Scientist: The target is the divalent-cation tolerance protein CutA from Myxococcota: MSEPGLRVLLCTAPAEVAPTLARQLLEARLIACANLLPGARALYWWEGELQDEEEVLMLMETPSERAAEAIAALEQAHPYEVPKILGLDPHAVNGPYLEWLRTVTRASAG

The starting binder is a nanobody, numbered sequentially rather than by an antibody scheme: QVQLVESGGGLVQAGGSLRLSCAVSGRTLSKLNMGWFRQAPGKEREFVAGIFWNLGVTYVADSAKGRFTISRDNAKNSVYLQMDSLKPEDTALYYCAAVRPRHPQSTRSPKAFDYWGQGTQVTVSS

Predicted starting complex, target first:
Amino acid sequence: MSEPGLRVLLCTAPAEVAPTLARQLLEARLIACANLLPGARALYWWEGELQDEEEVLMLMETPSERAAEAIAALEQAHPYEVPKILGLDPHAVNGPYLEWLRTVTRASAG
Amino acid sequence: QVQLVESGGGLVQAGGSLRLSCAVSGRTLSKLNMGWFRQAPGKEREFVAGIFWNLGVTYVADSAKGRFTISRDNAKNSVYLQMDSLKPEDTALYYCAAVRPRHPQSTRSPKAFDYWGQGTQVTVSS
């Protein structure tokens, strides 16, 4: 059987919004941790013009079985119409972190 | 089209309070980030406060922290700026602005906002 592993989620967001997004997911037990890395520059084409804007990169982890739910929650709460939300499968993870991650992302009592 | 009409400006003495209103027509507040900007004579338009459409997260300029609060009422298609502890340096023409946030963009630059009202004057006497 393929054991449920860990999914890393990357999402970019305005600096003003990123902490609120992270708190909502943490309070819903959908992610174990969010690291908010400021100073990400978003360079991309939009409607024929090259954009250059600053964002916060959100680095998050969740058990693989919660990832779809976490992505949906991020998308619904995100201020952009086309948010960047990427899921990555890490090759390896240290055991104590995975055990802790599963503990803090269990839906309590419910 | 989106149209923005500000009201609530006036003359107030230092330490007083005013509440500015911005009526939005043509579209609902849902899906518009809103902001307040101001322009004193001889100066460039500067950011005062903003509110995101989706989460209702608010943010304010450093000069306004603790004194100004932005809020919205979707039922009335209106955005408000509550200004407390007013100072003479707050004297300016205050503009309501809006943008549909389809992609990353500055949250504080006038260039990032597509729709603008005509402005309402706030004058703070000492």

Where does it sit?

Colleague: Its CDR2 covers a largely nonpolar patch on the target, including P14, V17, T20, L21, A77 and P79. CDR3 runs along the target's Y80–E81 loop and strand residues Y44 and W46, then reaches E16. Every structure here and every verdict on binding comes from computation, not experiment.

Scientist: I'll call the best design so far the parent sequence. Binder Y59 rests against target E16. Suppose someone swapped in Y59F. Would that be a predicted upgrade?

Colleague: No, more of a wash. F59 still leans on E16, so the hydroxyl seems dispensable. The parent sequence stays.

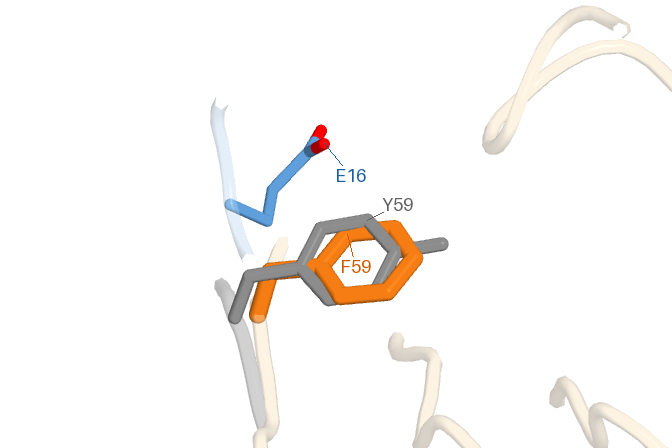
Y59F beside target E16, with the old side chain gray, the new one orange and target residues blue. Throughout, dashed lines are the polar contacts of just the one model drawn; only those that persist from model to model count as bonds in the text.

Scientist: Binder Y59 touches E16, R100 touches E81, and R102 lies against W46 and E81 while forming a salt bridge with E47. How does a Y59R, R100H, R102L variant compare?

Colleague: It is predicted to bind far more weakly, with no reliable placement on the target. Losing both arginines near glutamates may hurt, but the edits can't be separated.

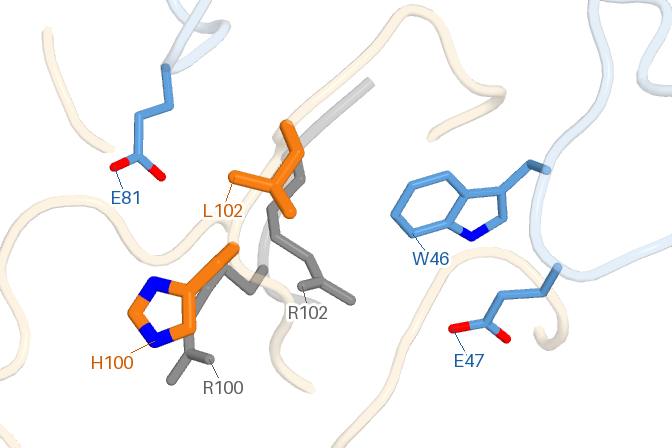
R102L and R100H with target W46, E47 and E81.

Scientist: Binder F52 contacts P14, E16 and P79, V57 contacts V17 and T20, and P101 hydrogen-bonds backbone to backbone with E81. Should F52W, V57I and P101D together bind less or more avidly?

Colleague: Far less avidly, by prediction, and the pose is uncertain. Extra CDR2 bulk could crowd the patch, or the aspartate could repel target E81.

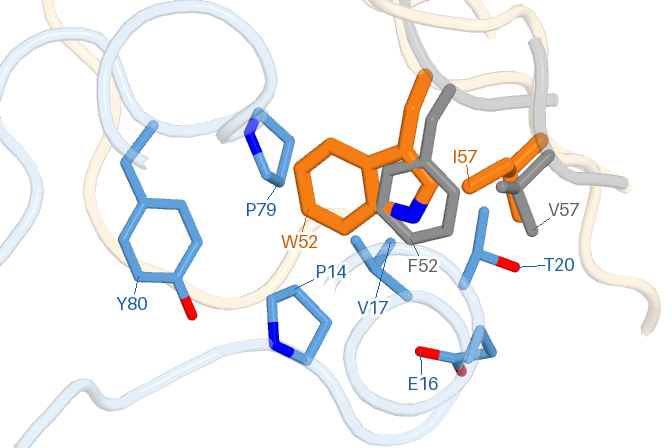
F52W and V57I with target P14, E16, V17, T20 and P79.

Scientist: Back to binder R102, on W46, E81 and E47. Is predicted binding preserved, improved or reduced following R102Y?

Colleague: Preserved, so the parent sequence stands. Tyrosine keeps the packing on W46 and E81 and gains a backbone hydrogen bond with V82. The E47 salt bridge is gone and appears replaceable.

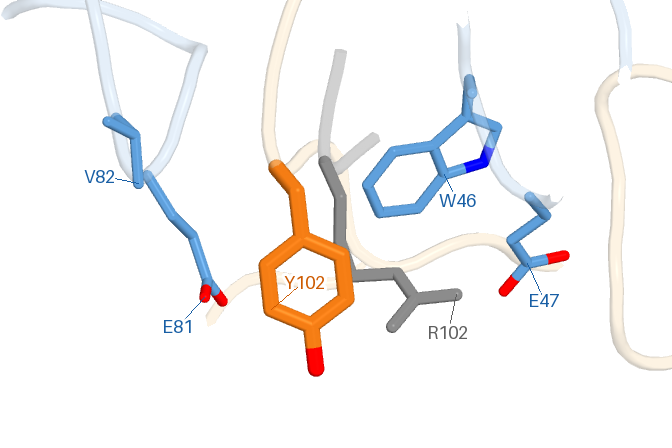
R102Y with target W46, E47, E81 and V82.

Scientist: Binder L55 nestles against T20, L21 and A77, while T107 hydrogen-bonds to E16. Would L55Y with T107L be an upgrade?

Colleague: No, a large predicted downgrade, without a trustworthy pose. Tyrosine may be too big between the target's helices, and leucine's side chain can't hydrogen-bond to E16. Either could be responsible.

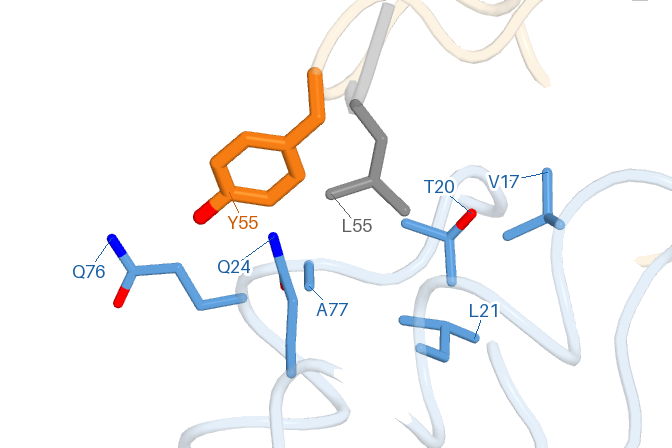
L55Y laid onto the earlier design's pose, with target T20, L21, Q24 and A77.

Scientist: Take that same L55, along with binder R100, which touches E81. Describe how an L55N, R100F variant binds.

Colleague: About as the parent sequence does in the model, so it isn't adopted. N55 trades nonpolar packing for a hydrogen bond to the A77 backbone, which may compensate. F100 makes no lasting contact, suggesting that the arginine isn't essential here.

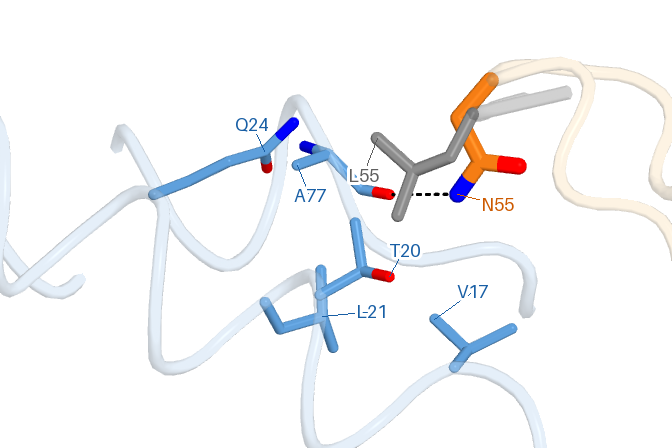
L55N with target T20, L21 and A77.

Scientist: Binder P104 sits on Y44, E55 and Y80, its backbone hydrogen-bonded to Y44. Is P104A, combined with R102Y over W46 and E81, expected to bind less or more avidly?

Colleague: More avidly in the prediction, and both edits enter the parent sequence. A104 keeps proline's contacts. Y102 packs on W46, E81 and V82, pairing its backbone with the last two, and binder H103 now reaches Y80 and the V82 backbone. Since R102Y alone is neutral, P104A seems to matter, at least alongside it. Removing proline's constraint may let the loop settle.

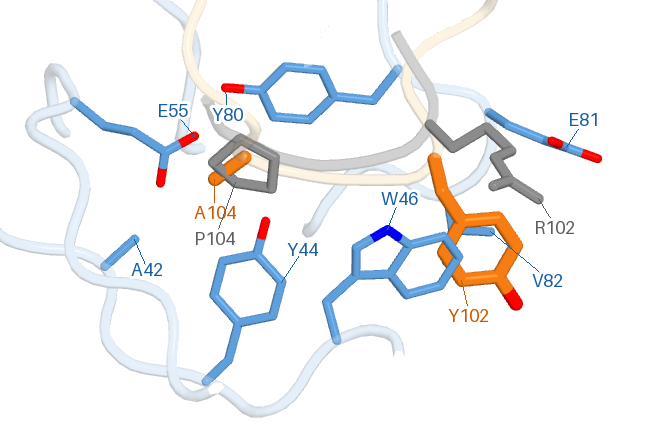
P104A and R102Y with target Y44, W46, E55, Y80, E81 and V82.

Scientist: Binder F52 now touches P14, E16, V17 and P79. What does F52Y do to predicted binding?

Colleague: It reduces it, although Y52 keeps P14, V17 and P79 and hydrogen-bonds to E16. The contacts don't explain the loss. Perhaps a hydroxyl in this nonpolar spot gives up more bonding to water than it recovers.

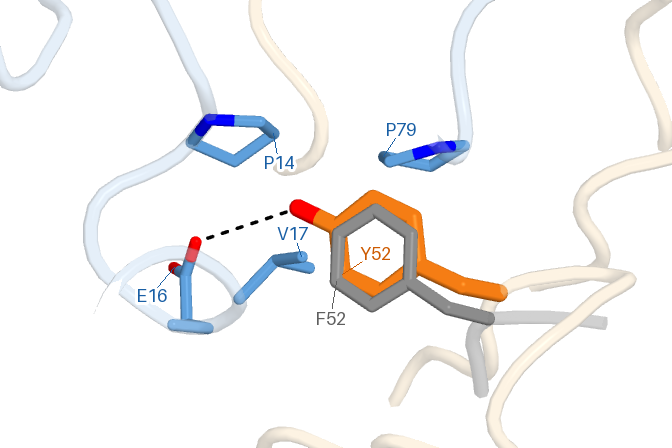
F52Y with target P14, E16, V17 and P79.

Scientist: Binder A104 lies against Y44, E55 and Y80, and S106 only grazes E53. Suppose someone introduced A104L and S106N. An upgrade?

Colleague: No, a steep computed downgrade, with no dependable pose. Leucine may overfill a space that accepts alanine or proline, though S106N could contribute.

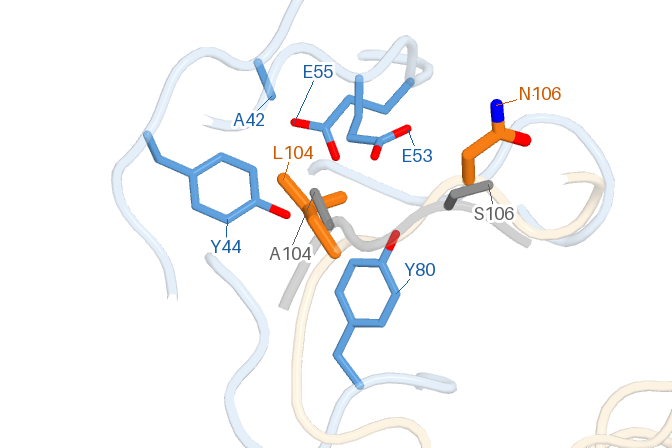
A104L and S106N with target Y44, E53, E55 and Y80.

Scientist: Binder Y102 covers W46, E81 and V82, H103 touches Y44 and Y80 and hydrogen-bonds to the V82 backbone, and S106 skims E53. How does Y102L, H103F, S106K compare?

Colleague: It is modelled to bind more weakly. L102 retains W46 and V82 but loses E81, F103 contacts Y44, W46 and K84, and K106 lies on E53 with a backbone hydrogen bond. Binder Q105 also loses its bond to Y44. The loop may sit less well, but no single edit can be blamed from this variant.

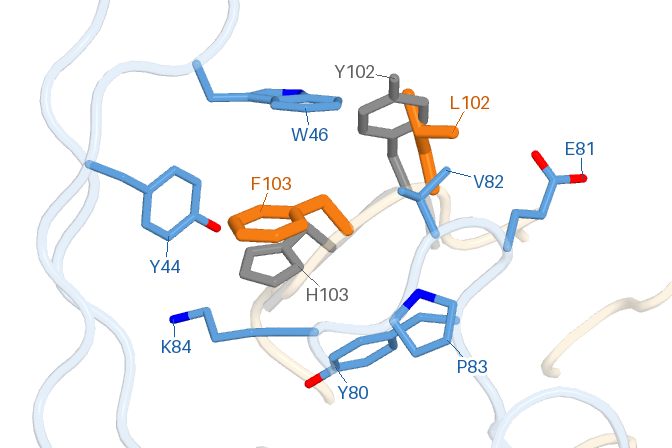
H103F and Y102L with target Y44, W46, E81, V82 and K84.

Scientist: Binder F52 lies on the P14–P79 patch, N54 hydrogen-bonds to the A77 backbone, and R100 touches E81. Less or more avid with F52L, N54Q and R100G?

Colleague: Far less avid, as predicted, and no clear pose emerges. Leucine may cover the patch poorly, glutamine may overshoot A77, or glycine may loosen CDR3.

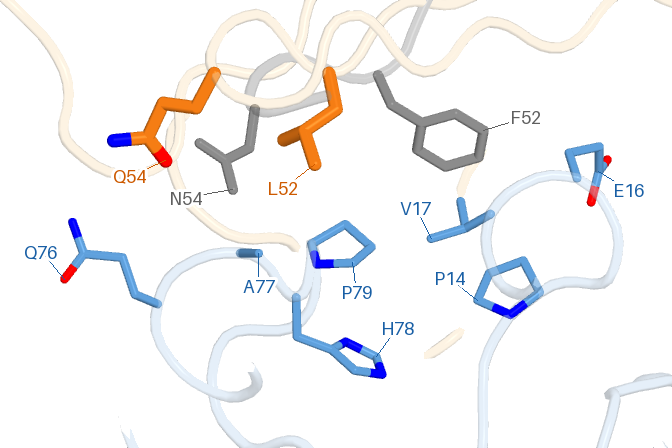
F52L and N54Q with target P14, V17, A77 and P79.

Scientist: With binder R100 on E81 and S106 brushing E53, is binding preserved, improved or reduced following R100G plus S106A?

Colleague: Reduced, in the model. A106 packs against E53, but G100 has no stable partner. Binder P101 loses its backbone bond with E81, and H103 leaves Y44 and Y80. Glycine's flexibility could unsettle the loop, though that edit isn't isolated.

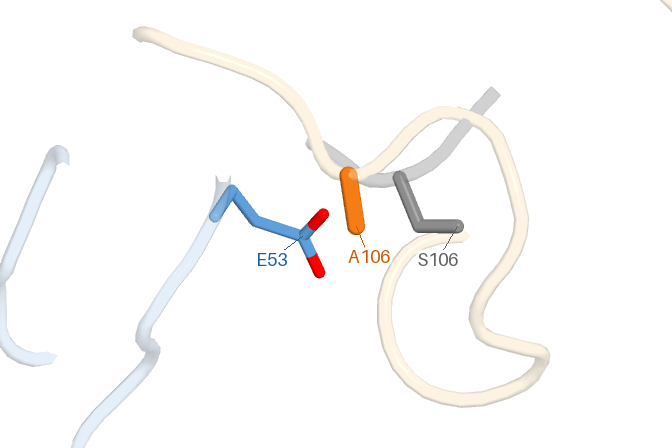
S106A beside target E53.

Scientist: Binder Y102 packs on W46, E81 and V82 and pairs with the E81 and V82 backbone. Would Y102H be an upgrade?

Colleague: No, a predicted downgrade. H102 keeps only the backbone bond with V82, and neighboring H103 loses Y80. The smaller, polar ring probably can't cover W46 as tyrosine or a long arginine does.

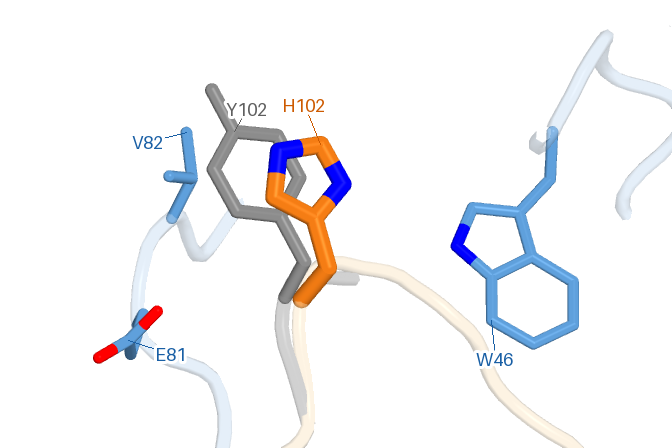
Y102H with target W46, E81 and V82.

Scientist: Now change that same Y102, and binder Y59 on E16. Describe the Y59E, Y102T variant.

Colleague: Its computed binding is far weaker, and its placement is unresolved. E59 would put negative charge beside target E16, and threonine is probably too short to cover W46. Either or both may matter.

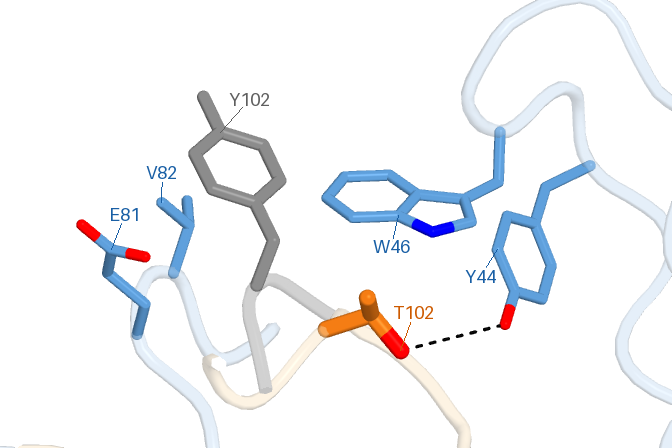
Y102T with target Y44, W46, E81 and V82.

Scientist: Binder L55 now contacts V17, T20 and L21, Y102 still covers W46, and R108 forms a salt bridge with E16. Would L55G, Y102W and R108A bind less or more avidly?

Colleague: Much less avidly, the prediction says, with no credible pose. The variant removes a nonpolar side chain and a charge partner while adding bulk at 102, so the cause stays open.

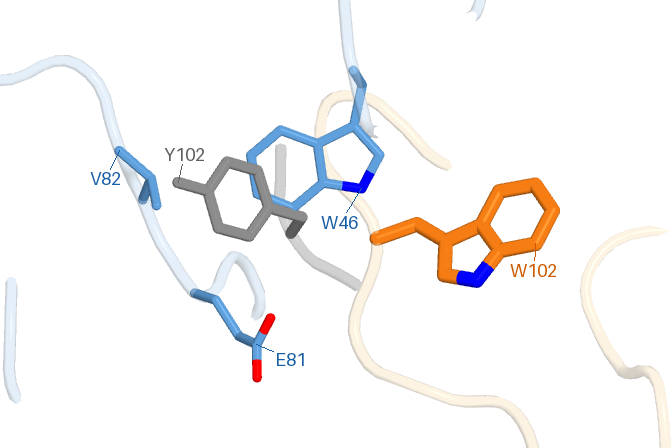
Y102W with target W46, E81 and V82.

Scientist: Binder H103 touches Y44 and Y80 and hydrogen-bonds to the V82 backbone. Is predicted binding preserved, improved or reduced following H103F alone?

Colleague: Greatly improved, and this becomes the parent sequence. F103 gives up that hydrogen bond but packs against Y44, Y80 and K84. Binder K31, in CDR1, also gains bonds to the H78 and Y80 backbone. A nonpolar ring likely suits the two tyrosines and the lysine's hydrocarbon stem. The earlier loss with H103F therefore points to Y102L, S106K or both.

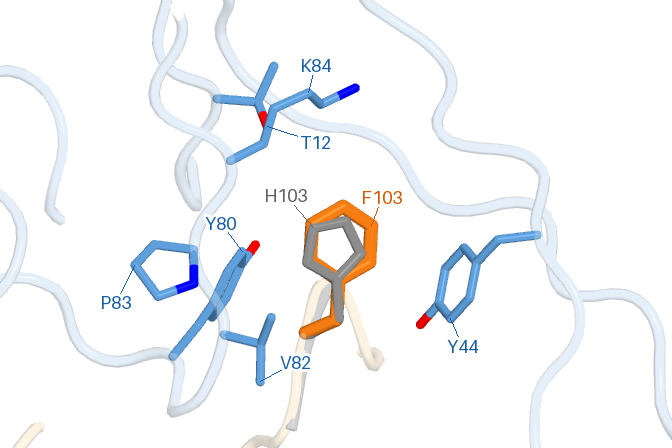
H103F with target Y44, Y80, V82 and K84.

Scientist: Binder M34 has no regular target contact, P101 pairs with the E81 backbone, and T107 touches P14 and E16, hydrogen-bonding to the latter. Suppose someone made M34V, P101L and T107H. An upgrade?

Colleague: Yes, a predicted upgrade, and all three carry forward. V34 stays off the target, L101 and H107 keep their predecessors' contacts, and binder R100 regains E81. So little changes that the contacts don't explain the gain, and no edit can be credited individually.

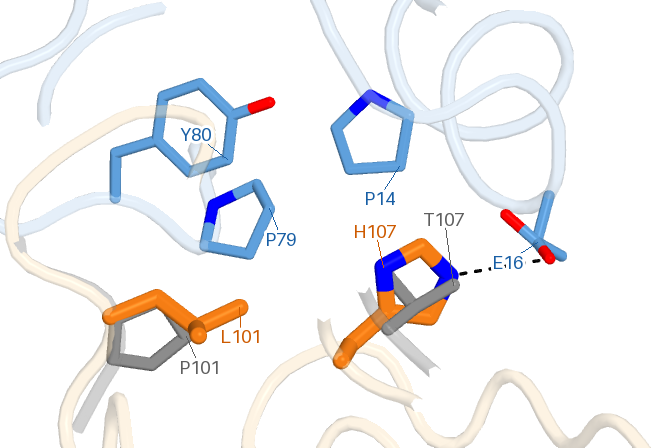
T107H and P101L with target P14, E16, P79 and Y80.

Scientist: Which design is best overall?

Colleague: That one, carrying M34V, P101L, R102Y, H103F, P104A and T107H. It has a confidently modelled interface and is predicted to bind far better than the start: QVQLVESGGGLVQAGGSLRLSCAVSGRTLSKLNVGWFRQAPGKEREFVAGIFWNLGVTYVADSAKGRFTISRDNAKNSVYLQMDSLKPEDTALYYCAAVRLYFAQSHRSPKAFDYWGQGTQVTVSS

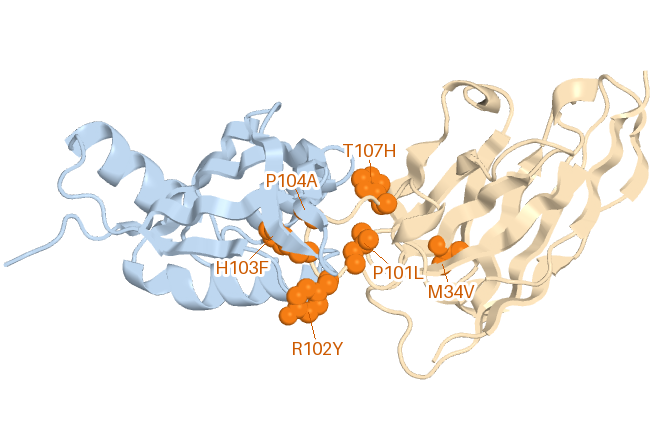
The final complex, with the target pale blue, the binder pale orange and side chains that differ from the start as orange spheres.

Scientist: So what does this target want from a binder?

Colleague: The predictions favor a CDR3 whose backbone pairs with target E81 and V82 through positions 101 and 102, and bonds to Y44 through 104 and 105. The clearest side-chain preference is phenylalanine at 103, against Y44, Y80 and K84. Around it, they favor tyrosine at 102 to cover W46 and a small alanine at 104.

In CDR2, the favored design keeps F52, L55 and V57 on the patch around target P14, V17 and P79, though 55 can tolerate asparagine. Target E16 gets a hydrogen-bonding side chain at 107, arginine at 108 and an aromatic ring at 59, while binder K31 reaches backbone around H78.

The predictions argue against tyrosine at 52 and histidine at 102. With less certainty, since these edits come only in combinations, they also disfavor acidic residues near the target's glutamates, glycine at 100, and extra bulk at 52, 55 or 104.